Side-chain swaps in a minibinder against Marinoscillum DinB

The starting design is a 69-residue minibinder that lays a three-stranded sheet across helices and loops of its target, the putative damage-inducible protein DinB from Marinoscillum.

Target: MNLREIIDQLNEVYDGEPWFGNSISTYLQEIEPELLSKHLGTGHSIGQIISHMIAWREYVIGKLTGLDLKIEVGGENDWESRQFEPADKTELYSKFKSTQKRLNSLLSEHTDELLGKTVPNHTITFEKLLCGIIQHDIYHLGQIYLLKSSK

Starting design: GSMSDAEVLRELERRGDSTKEVRELGREIAKNPDAQVRIFLDEDFLMVIVRIGYRYFVKWIKLIPASED

Here is the predicted structure of the unmutated complex.
């Protein structure tokens, strides 16, 4: 997959018409704010899942600018432990939108040669990382769909 | 990013609300001379990524709308 195709998929999932259903932007605009605290059992809430998606986008942005970040799985940079309230919806939407704009801006400054480069402080390529963030967004969007429709 | 330090400071002075957080961030960076910093300004936020040693954090500093003189 070339870089243009990766960027197209990032945008399709975010605010296009993805084949699987509604885009991220559509869900974030339409979700009832009261659902941000919804979870199943001891699982993460919708708000926590959205925050987690943002956190991994922040990680990718840092890597694209040459930072040798190391995320600690299960740590503070991975999952926020706080409870999300209805008023948090606007902030979560705005942060998510900001990460999308930043990803587009950064990736537009690169060529396909980026894809073969090793991610700083990691063993994978940028192709793997960027395809990974698309897959990660879709995976968690599916969890949000399930939680929104439960009960 | 493409923003100079002067552009960032001017925007923060215009908006005012983030000055305390920016000063606290500056002090933390000064304590750690090996810190790596990336700063991104958009319409709503200043997003700051700071790497210190093996740890990093991201600060989102909300910007006050520039419509106030």
């Amino acid at each position: 997959m070339n870089l243009r195709e990766i960027i197209d998929q990032l945008n399709e999932v975010y605010d296009g018409e993805p084949w699987f259903g509604n885009s991220i932007s559509t869900y974030l605009q339409e979700i009832e704010p009261e659902l941000l605290s919804k979870h199943l059992g001891t699982g993460h809430s919708i708000g926590q899942i959205i925050s987690h998606m943002i956190a991994w986008r922040e990680y990718v942005i840092g890597k694209l600018t040459g930072l040798d970040l190391k995320i600690e799985v299960g740590g503070e940079n991975d999952w926020e432990s706080r409870q999300f309230e209805p008023a948090d919806k606007t902030e979560l939407y705005s942060k998510f939108k900001s990460t999308q704009k930043r990803l587009n801006s950064l990736l537009s400054e690169h060529t396909d040669e980026l894809l073969g480069k090793t991610v700083p402080n990691h063993t994978i390529t940028f192709e793997k990382l960027l395809c990974g963030i698309i897959q990660h967004d879709i995976y968690h969007l599916g969890q949000i769909y399930l939680l929104k429709s439960s009960k | 990013g493409s923003m100079s330090d002067a552009e960032v400071l001017r925007e923060l002075e215009r908006r005012g609300d983030s000055t305390k957080e920016v000063r606290e961030l500056g002090r933390e960076i000064a304590k750690n001379p090996d810190a790596q910093v990336r700063i991104f300004l958009d319409e709503d936020f200043l997003m700051v990524i700071v790497r210190i040693g093996y740890r990093y954090f991201v600060k989102w500093i909300k910007l006050i709308p520039a419509s106030e003189d």

On the binder's first strand, Arg38 hydrogen-bonds to target Thr65, and Phe40 rests against target Ile61, Thr65 and Arg102. The second strand sets Met47 against target Ile61, and Ile49 against target Leu67 and Leu69. On the third, Tyr56 lies along the target's loop, while Val58 and Trp60 meet target Glu58. The structures and all effects on binding described here are computed rather than measured.

1. Should tryptophan 60 to glutamate be adopted, the target is predicted to be held far more weakly. The tryptophan hydrogen-bonds to target Glu58 and nestles against target Lys95, Ser98 and Thr99, whereas this candidate cannot be placed reliably. Glutamate probably both empties that space and brings a like charge up to Glu58.

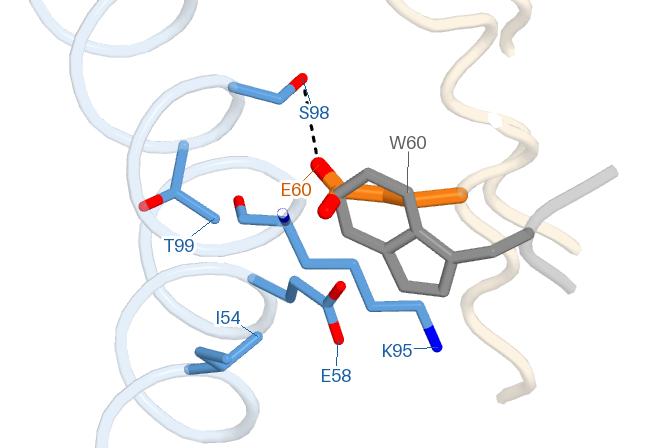
Tryptophan 60 to glutamate, with the old side chain gray, the new one orange, and target residues including Glu58, Lys95 and Ser98 blue. Here and below, any dashes link polar atoms that lie close in one sampled model; some don't hold up in repeat predictions, and the text doesn't count them.

2. Bottom line on tryptophan 60 to histidine: poorer predicted binding. The setback is smaller than with glutamate, though the binding geometry is again uncertain. Histidine is aromatic and can donate a hydrogen bond, so the shortfall suggests that the breadth of tryptophan's ring matters too.

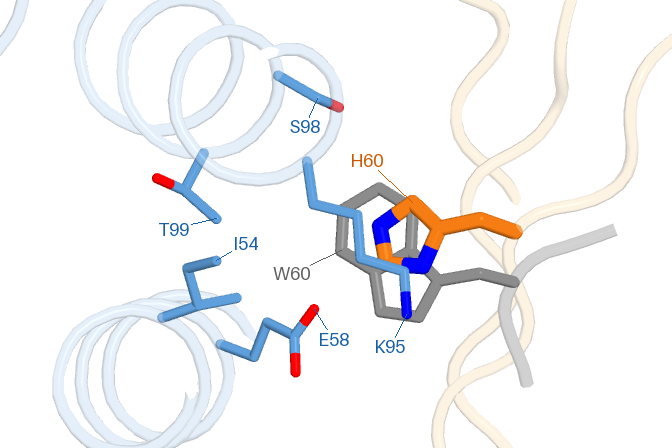
Tryptophan 60 to histidine, beside target Glu58, Lys95 and Thr99.

3. Were the binder to take on aspartate 42 to glutamine and valine 58 to arginine, the predicted result would be a large loss of binding. Asp42 hydrogen-bonds to target Ser98, and Val58 leans on target Glu58. Arginine might seem a natural partner for that acid, yet no dependable complex emerges. Crowding is possible, but either swap could be responsible.

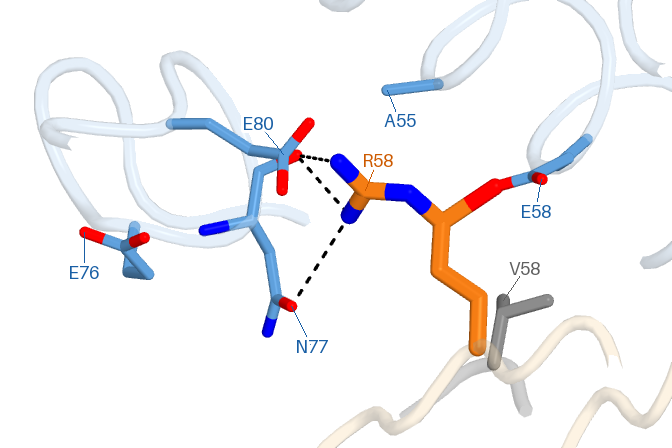
Valine 58 to arginine, with target Glu58, Glu76, Asn77 and Glu80.

4. Should glutamine 36 to lysine be adopted, the target is expected to be held more tightly. Both side chains lie against target Leu67, so the contacts do not explain the gain, although attraction to nearby target Asp68 is conceivable. Lys36 is carried forward in the best design so far.

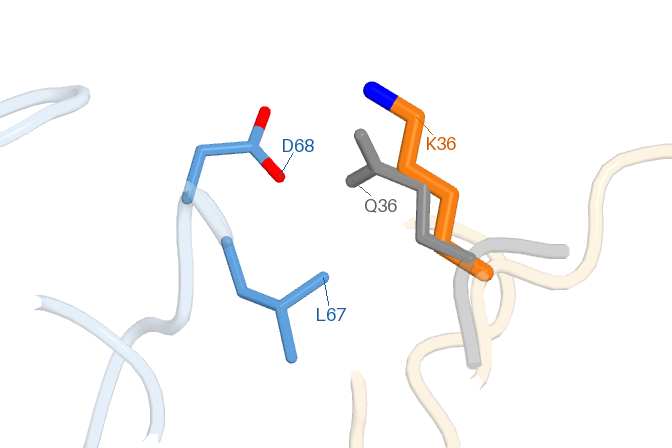
Glutamine 36 to lysine, near target Leu67 and Asp68.

5. Bottom line on aspartate 42 to tyrosine with glutamate 43 to histidine: much poorer predicted binding. In the best design so far, Asp42 bonds to target Ser98 and Glu43 only grazes target Lys101. The candidate has no trustworthy placement. Stripping both acids from this loop may suit the target's basic patch poorly.

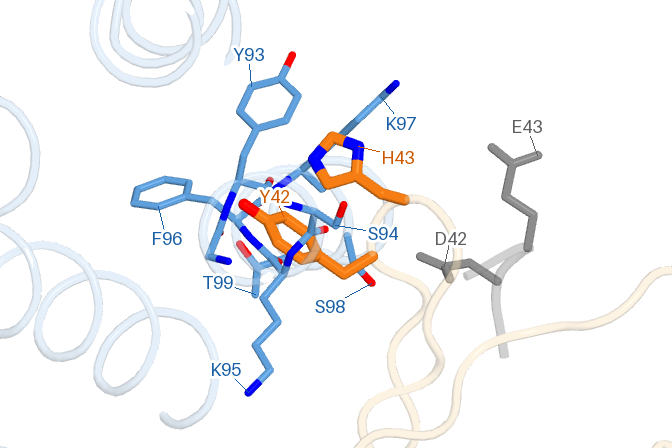
Aspartate 42 to tyrosine and glutamate 43 to histidine, overlaid on the earlier pose beside target Ser94, Lys95 and Ser98.

6. Were the binder to take on phenylalanine 45 to proline and isoleucine 49 to glutamine, modelled binding would fall sharply. Phe45 covers target Ser94 and Lys95, and Ile49 meets target Leu67 and Leu69; where their replacements would sit is unclear. Proline could distort the strand, and glutamine is a polar neighbor for leucines, but the effects cannot be separated.

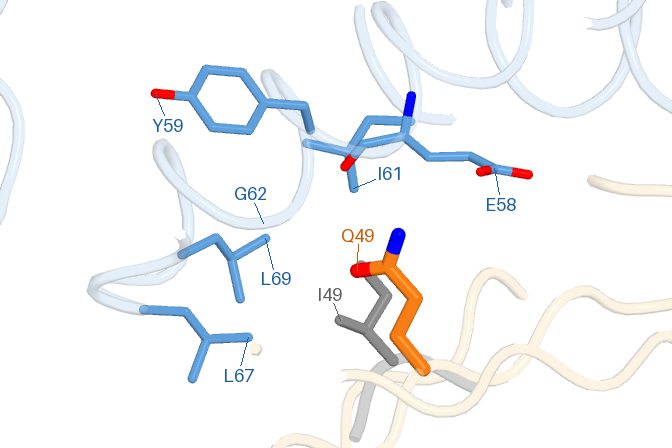
Isoleucine 49 to glutamine, overlaid on the earlier pose near target Ile61, Leu67 and Leu69.

7. Should arginine 51 to alanine be adopted, the predicted grip on the target will tighten. Arginine's salt bridge to target Asp68 and contact with target Leu69 give way to alanine touching target Leu67. Binder Tyr54 gains a backbone-to-backbone hydrogen bond with target Lys70, which binder Tyr56 no longer touches. The smaller residue may let the main chains settle together. Ala51 joins Lys36 in the best design so far.

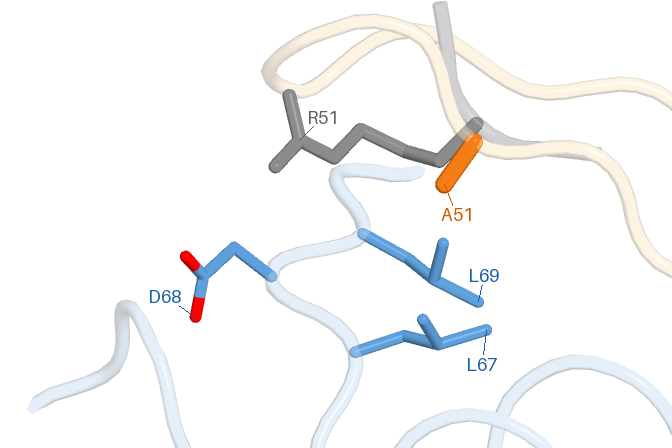
Arginine 51 to alanine, beside target Leu67, Asp68 and Leu69.

8. Bottom line on phenylalanine 45 to asparagine with tyrosine 56 to alanine: far poorer computed binding. Asn45 finds hydrogen bonds to target Ser94 and Ser98. Ala56 still reaches target Leu69 but loses both the packing and the backbone hydrogen bond with target Asn77. That loss is a plausible cause, though neither swap is tested alone.

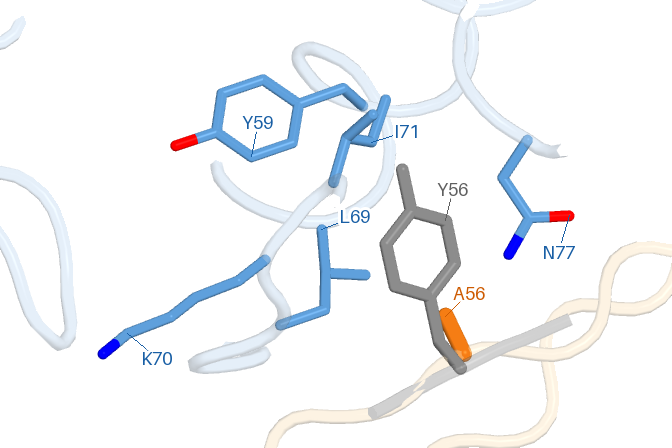
Tyrosine 56 to alanine, with target Leu69, Ile71 and Asn77.

9. Were the binder to take on tyrosine 54 to valine and valine 58 to asparagine, a large loss of binding would be expected. Tyr54 pairs its backbone with target Lys70, and Val58 abuts target Glu58. The candidate's position on the target is too uncertain to show which contact suffers.

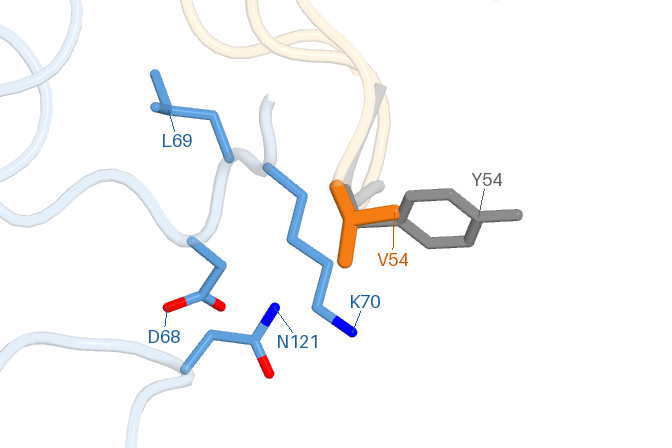
Tyrosine 54 to valine, near target Asp68, Lys70 and Asn121.

10. Should isoleucine 49 to tyrosine and glycine 53 to arginine be adopted, the modelled hold will be far weaker. Tyr49 hydrogen-bonds to the backbone of target Glu58 and presses against target Ile61, Gly62 and Leu67, while Arg53, like the glycine, just brushes target Asp68. However, binder Arg38 loses a hydrogen bond to target Thr65, and binder Met47 leaves target Ile61. The larger ring may win its contacts at its neighbors' expense, though Arg53 could contribute.

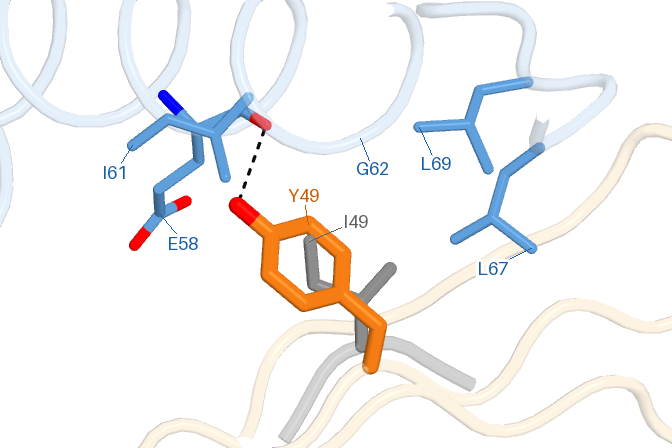
Isoleucine 49 to tyrosine, among target Glu58, Ile61, Gly62 and Leu67.

11. Bottom line on arginine 38 to tyrosine with aspartate 42 to asparagine: much poorer predicted binding. Asn42 keeps the bond to target Ser98. Tyr38 touches target Ile61 and Thr65 and bonds to target Arg102, but arginine's hydrogen bonds to Thr65 are gone. Binder Phe40 also parts from Ile61 and Thr65, and binder Ala51 from target Leu67. This suggests disruption around position 38, without clearing the other swap.

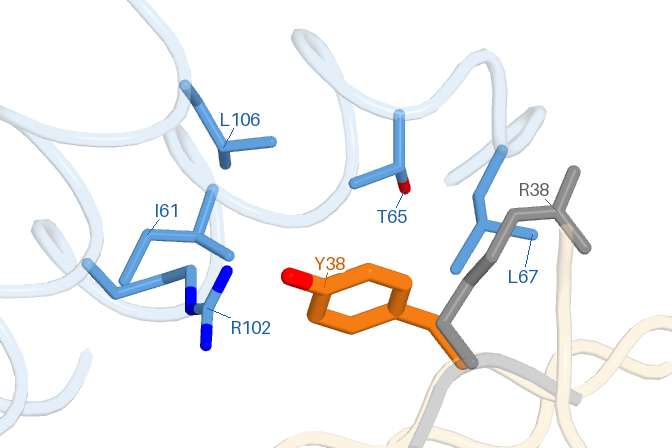
Arginine 38 to tyrosine, with target Ile61, Thr65 and Arg102.

12. Were the binder to take on arginine 38 to asparagine and tryptophan 60 to glycine, the computed result would be a severe loss of binding. No credible complex remains to inspect. Asparagine is probably too short to reproduce the bonds to target Thr65, and glycine has no side chain to set between target Glu58 and Lys95.

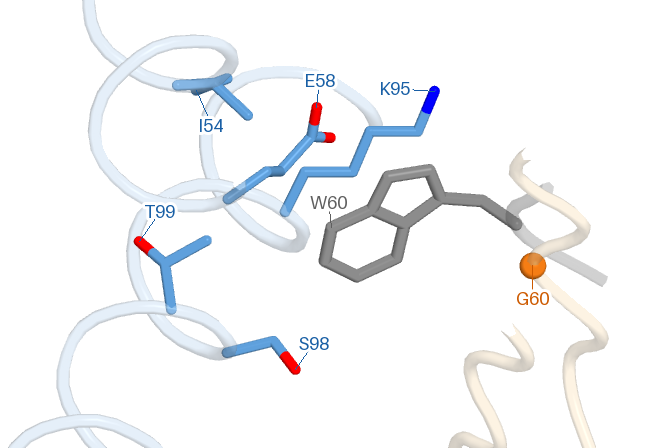
Tryptophan 60 to glycine, overlaid on the earlier pose beside target Glu58, Lys95 and Ser98.

13. Should tyrosine 56 to phenylalanine be adopted, the target is predicted to be held more weakly. Phe56 keeps the contacts with target Leu69 and Asn77, backbone hydrogen bond included, and adds target Lys70 and Ile71. The hydroxyl appears to matter, but the contacts do not show why.

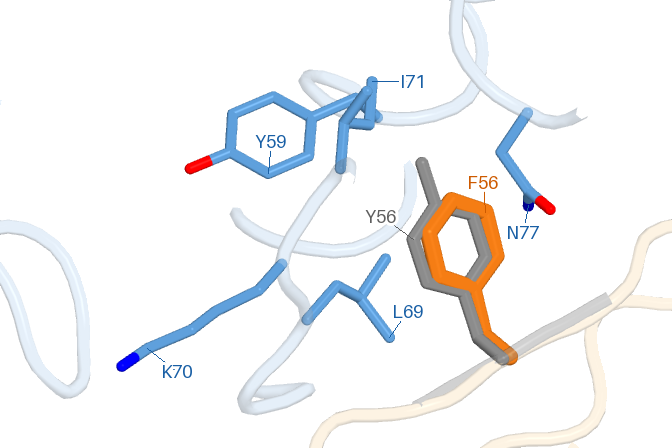
Tyrosine 56 to phenylalanine, near target Leu69, Lys70, Ile71 and Asn77.

14. Bottom line on phenylalanine 45 to glutamate: predicted binding essentially unaffected. Packing against target Ser94 and Lys95 is exchanged for a hydrogen bond to Ser94, and binder Asp42 gains a salt bridge with target Lys101. Polar contacts seem able to stand in for the ring here. The best design so far keeps Phe45.

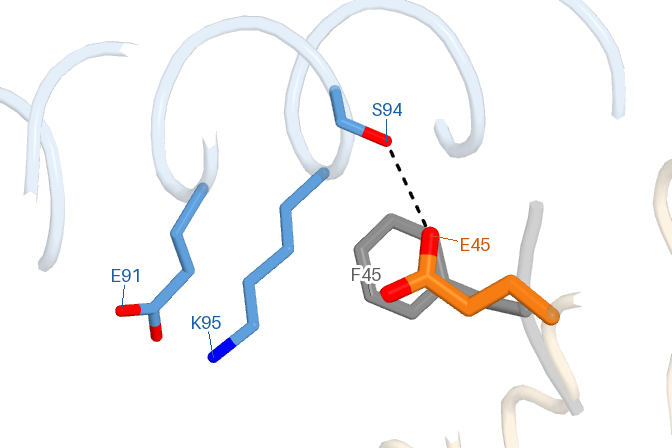
Phenylalanine 45 to glutamate, beside target Glu91, Ser94 and Lys95.

15. Were the binder to take on aspartate 5 to leucine and tyrosine 54 to aspartate, the predicted result would be a large improvement in binding. Position 5, in the binder's first helix, makes no lasting target contact either way. Asp54 retains tyrosine's backbone bond and packing with target Lys70, and the backbone of binder Gly1 gains a hydrogen bond to target Glu109. Aspartate may complement the lysine's charge, or leucine may settle the helix, but neither can be credited alone. Both are carried forward.

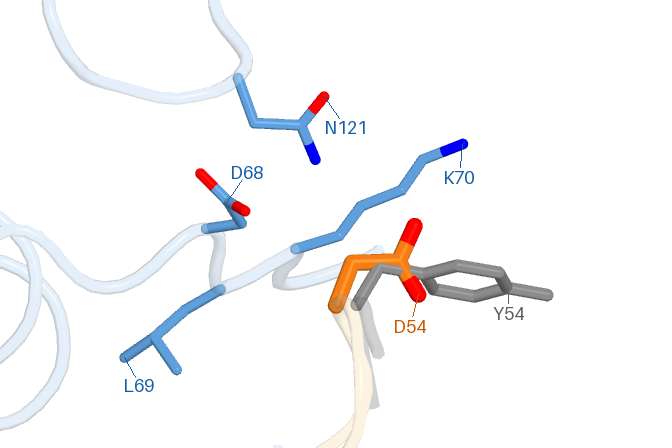
Tyrosine 54 to aspartate, with target Asp68, Lys70 and Asn121.

16. Should aspartate 42 to glutamate and valine 58 to glycine be adopted, the target is expected to be held more weakly. Glu42 forms a salt bridge with target Arg102 and touches target Ser98 without the old hydrogen bond, while Gly58 scarcely reaches target Glu58. Binder Asp44, Phe45 and Met47 pick up target Ser94, Glu91 and Thr99, respectively. Meanwhile, the backbone bonds from binder Gly1 to target Glu109 and binder Leu41 to Arg102 disappear, and binder Ile49 leaves target Leu69. The sheet seems to shift into a less favorable fit.

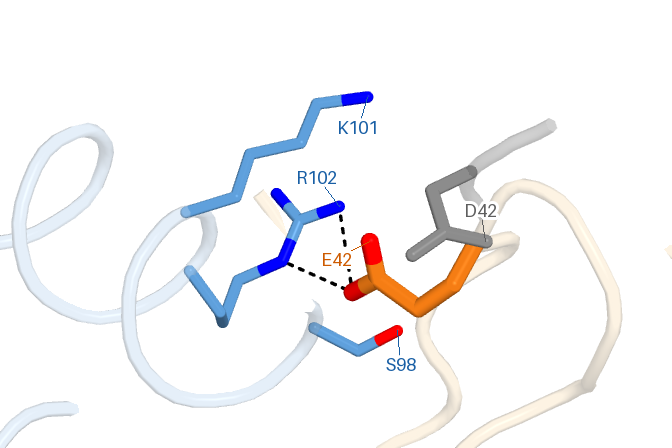
Aspartate 42 to glutamate, near target Ser98, Lys101 and Arg102.

The best design overall is candidate 15, predicted to bind far better than the start. It carries aspartate 5 to leucine, glutamine 36 to lysine, arginine 51 to alanine and tyrosine 54 to aspartate.

Final design: GSMSLAEVLRELERRGDSTKEVRELGREIAKNPDAKVRIFLDEDFLMVIVAIGDRYFVKWIKLIPASED

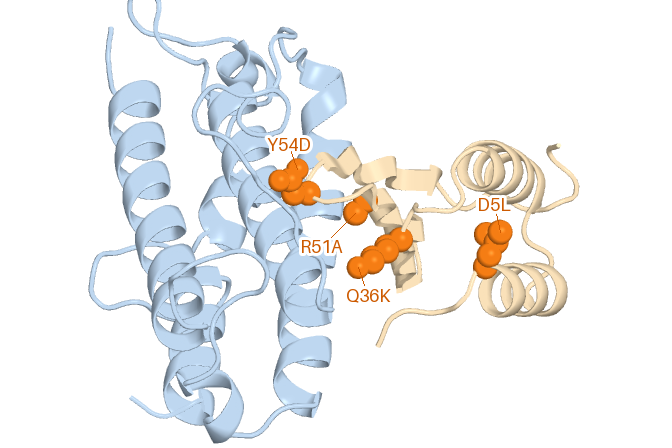
The final complex, with the target pale blue, the binder pale orange and side chains that differ from the start as orange spheres.

Against this target, the predictions favor a sheet with tryptophan at binder position 60, beside target Glu58, and tyrosine at 56, against target Leu69 and Asn77; single swaps support both. The favored interface also keeps Arg38 bonded to target Thr65, Asp42 bonded to target Ser98, and nonpolar side chains at binder positions 40, 47, 49 and 58, though these are varied only in pairs or not at all. Along the target's Leu67 to Lys70 loop, the predictions prefer lysine at binder position 36, a small residue at 51 and backbone pairing at 54, where aspartate does well in company with Leu5. Binder position 45 accepts either phenylalanine or glutamate. The predictions argue against shrinking Trp60 or Tyr56 and, more tentatively, against proline within a strand, polar or bulky replacements at 49 and 58, and new contacts that displace existing ones.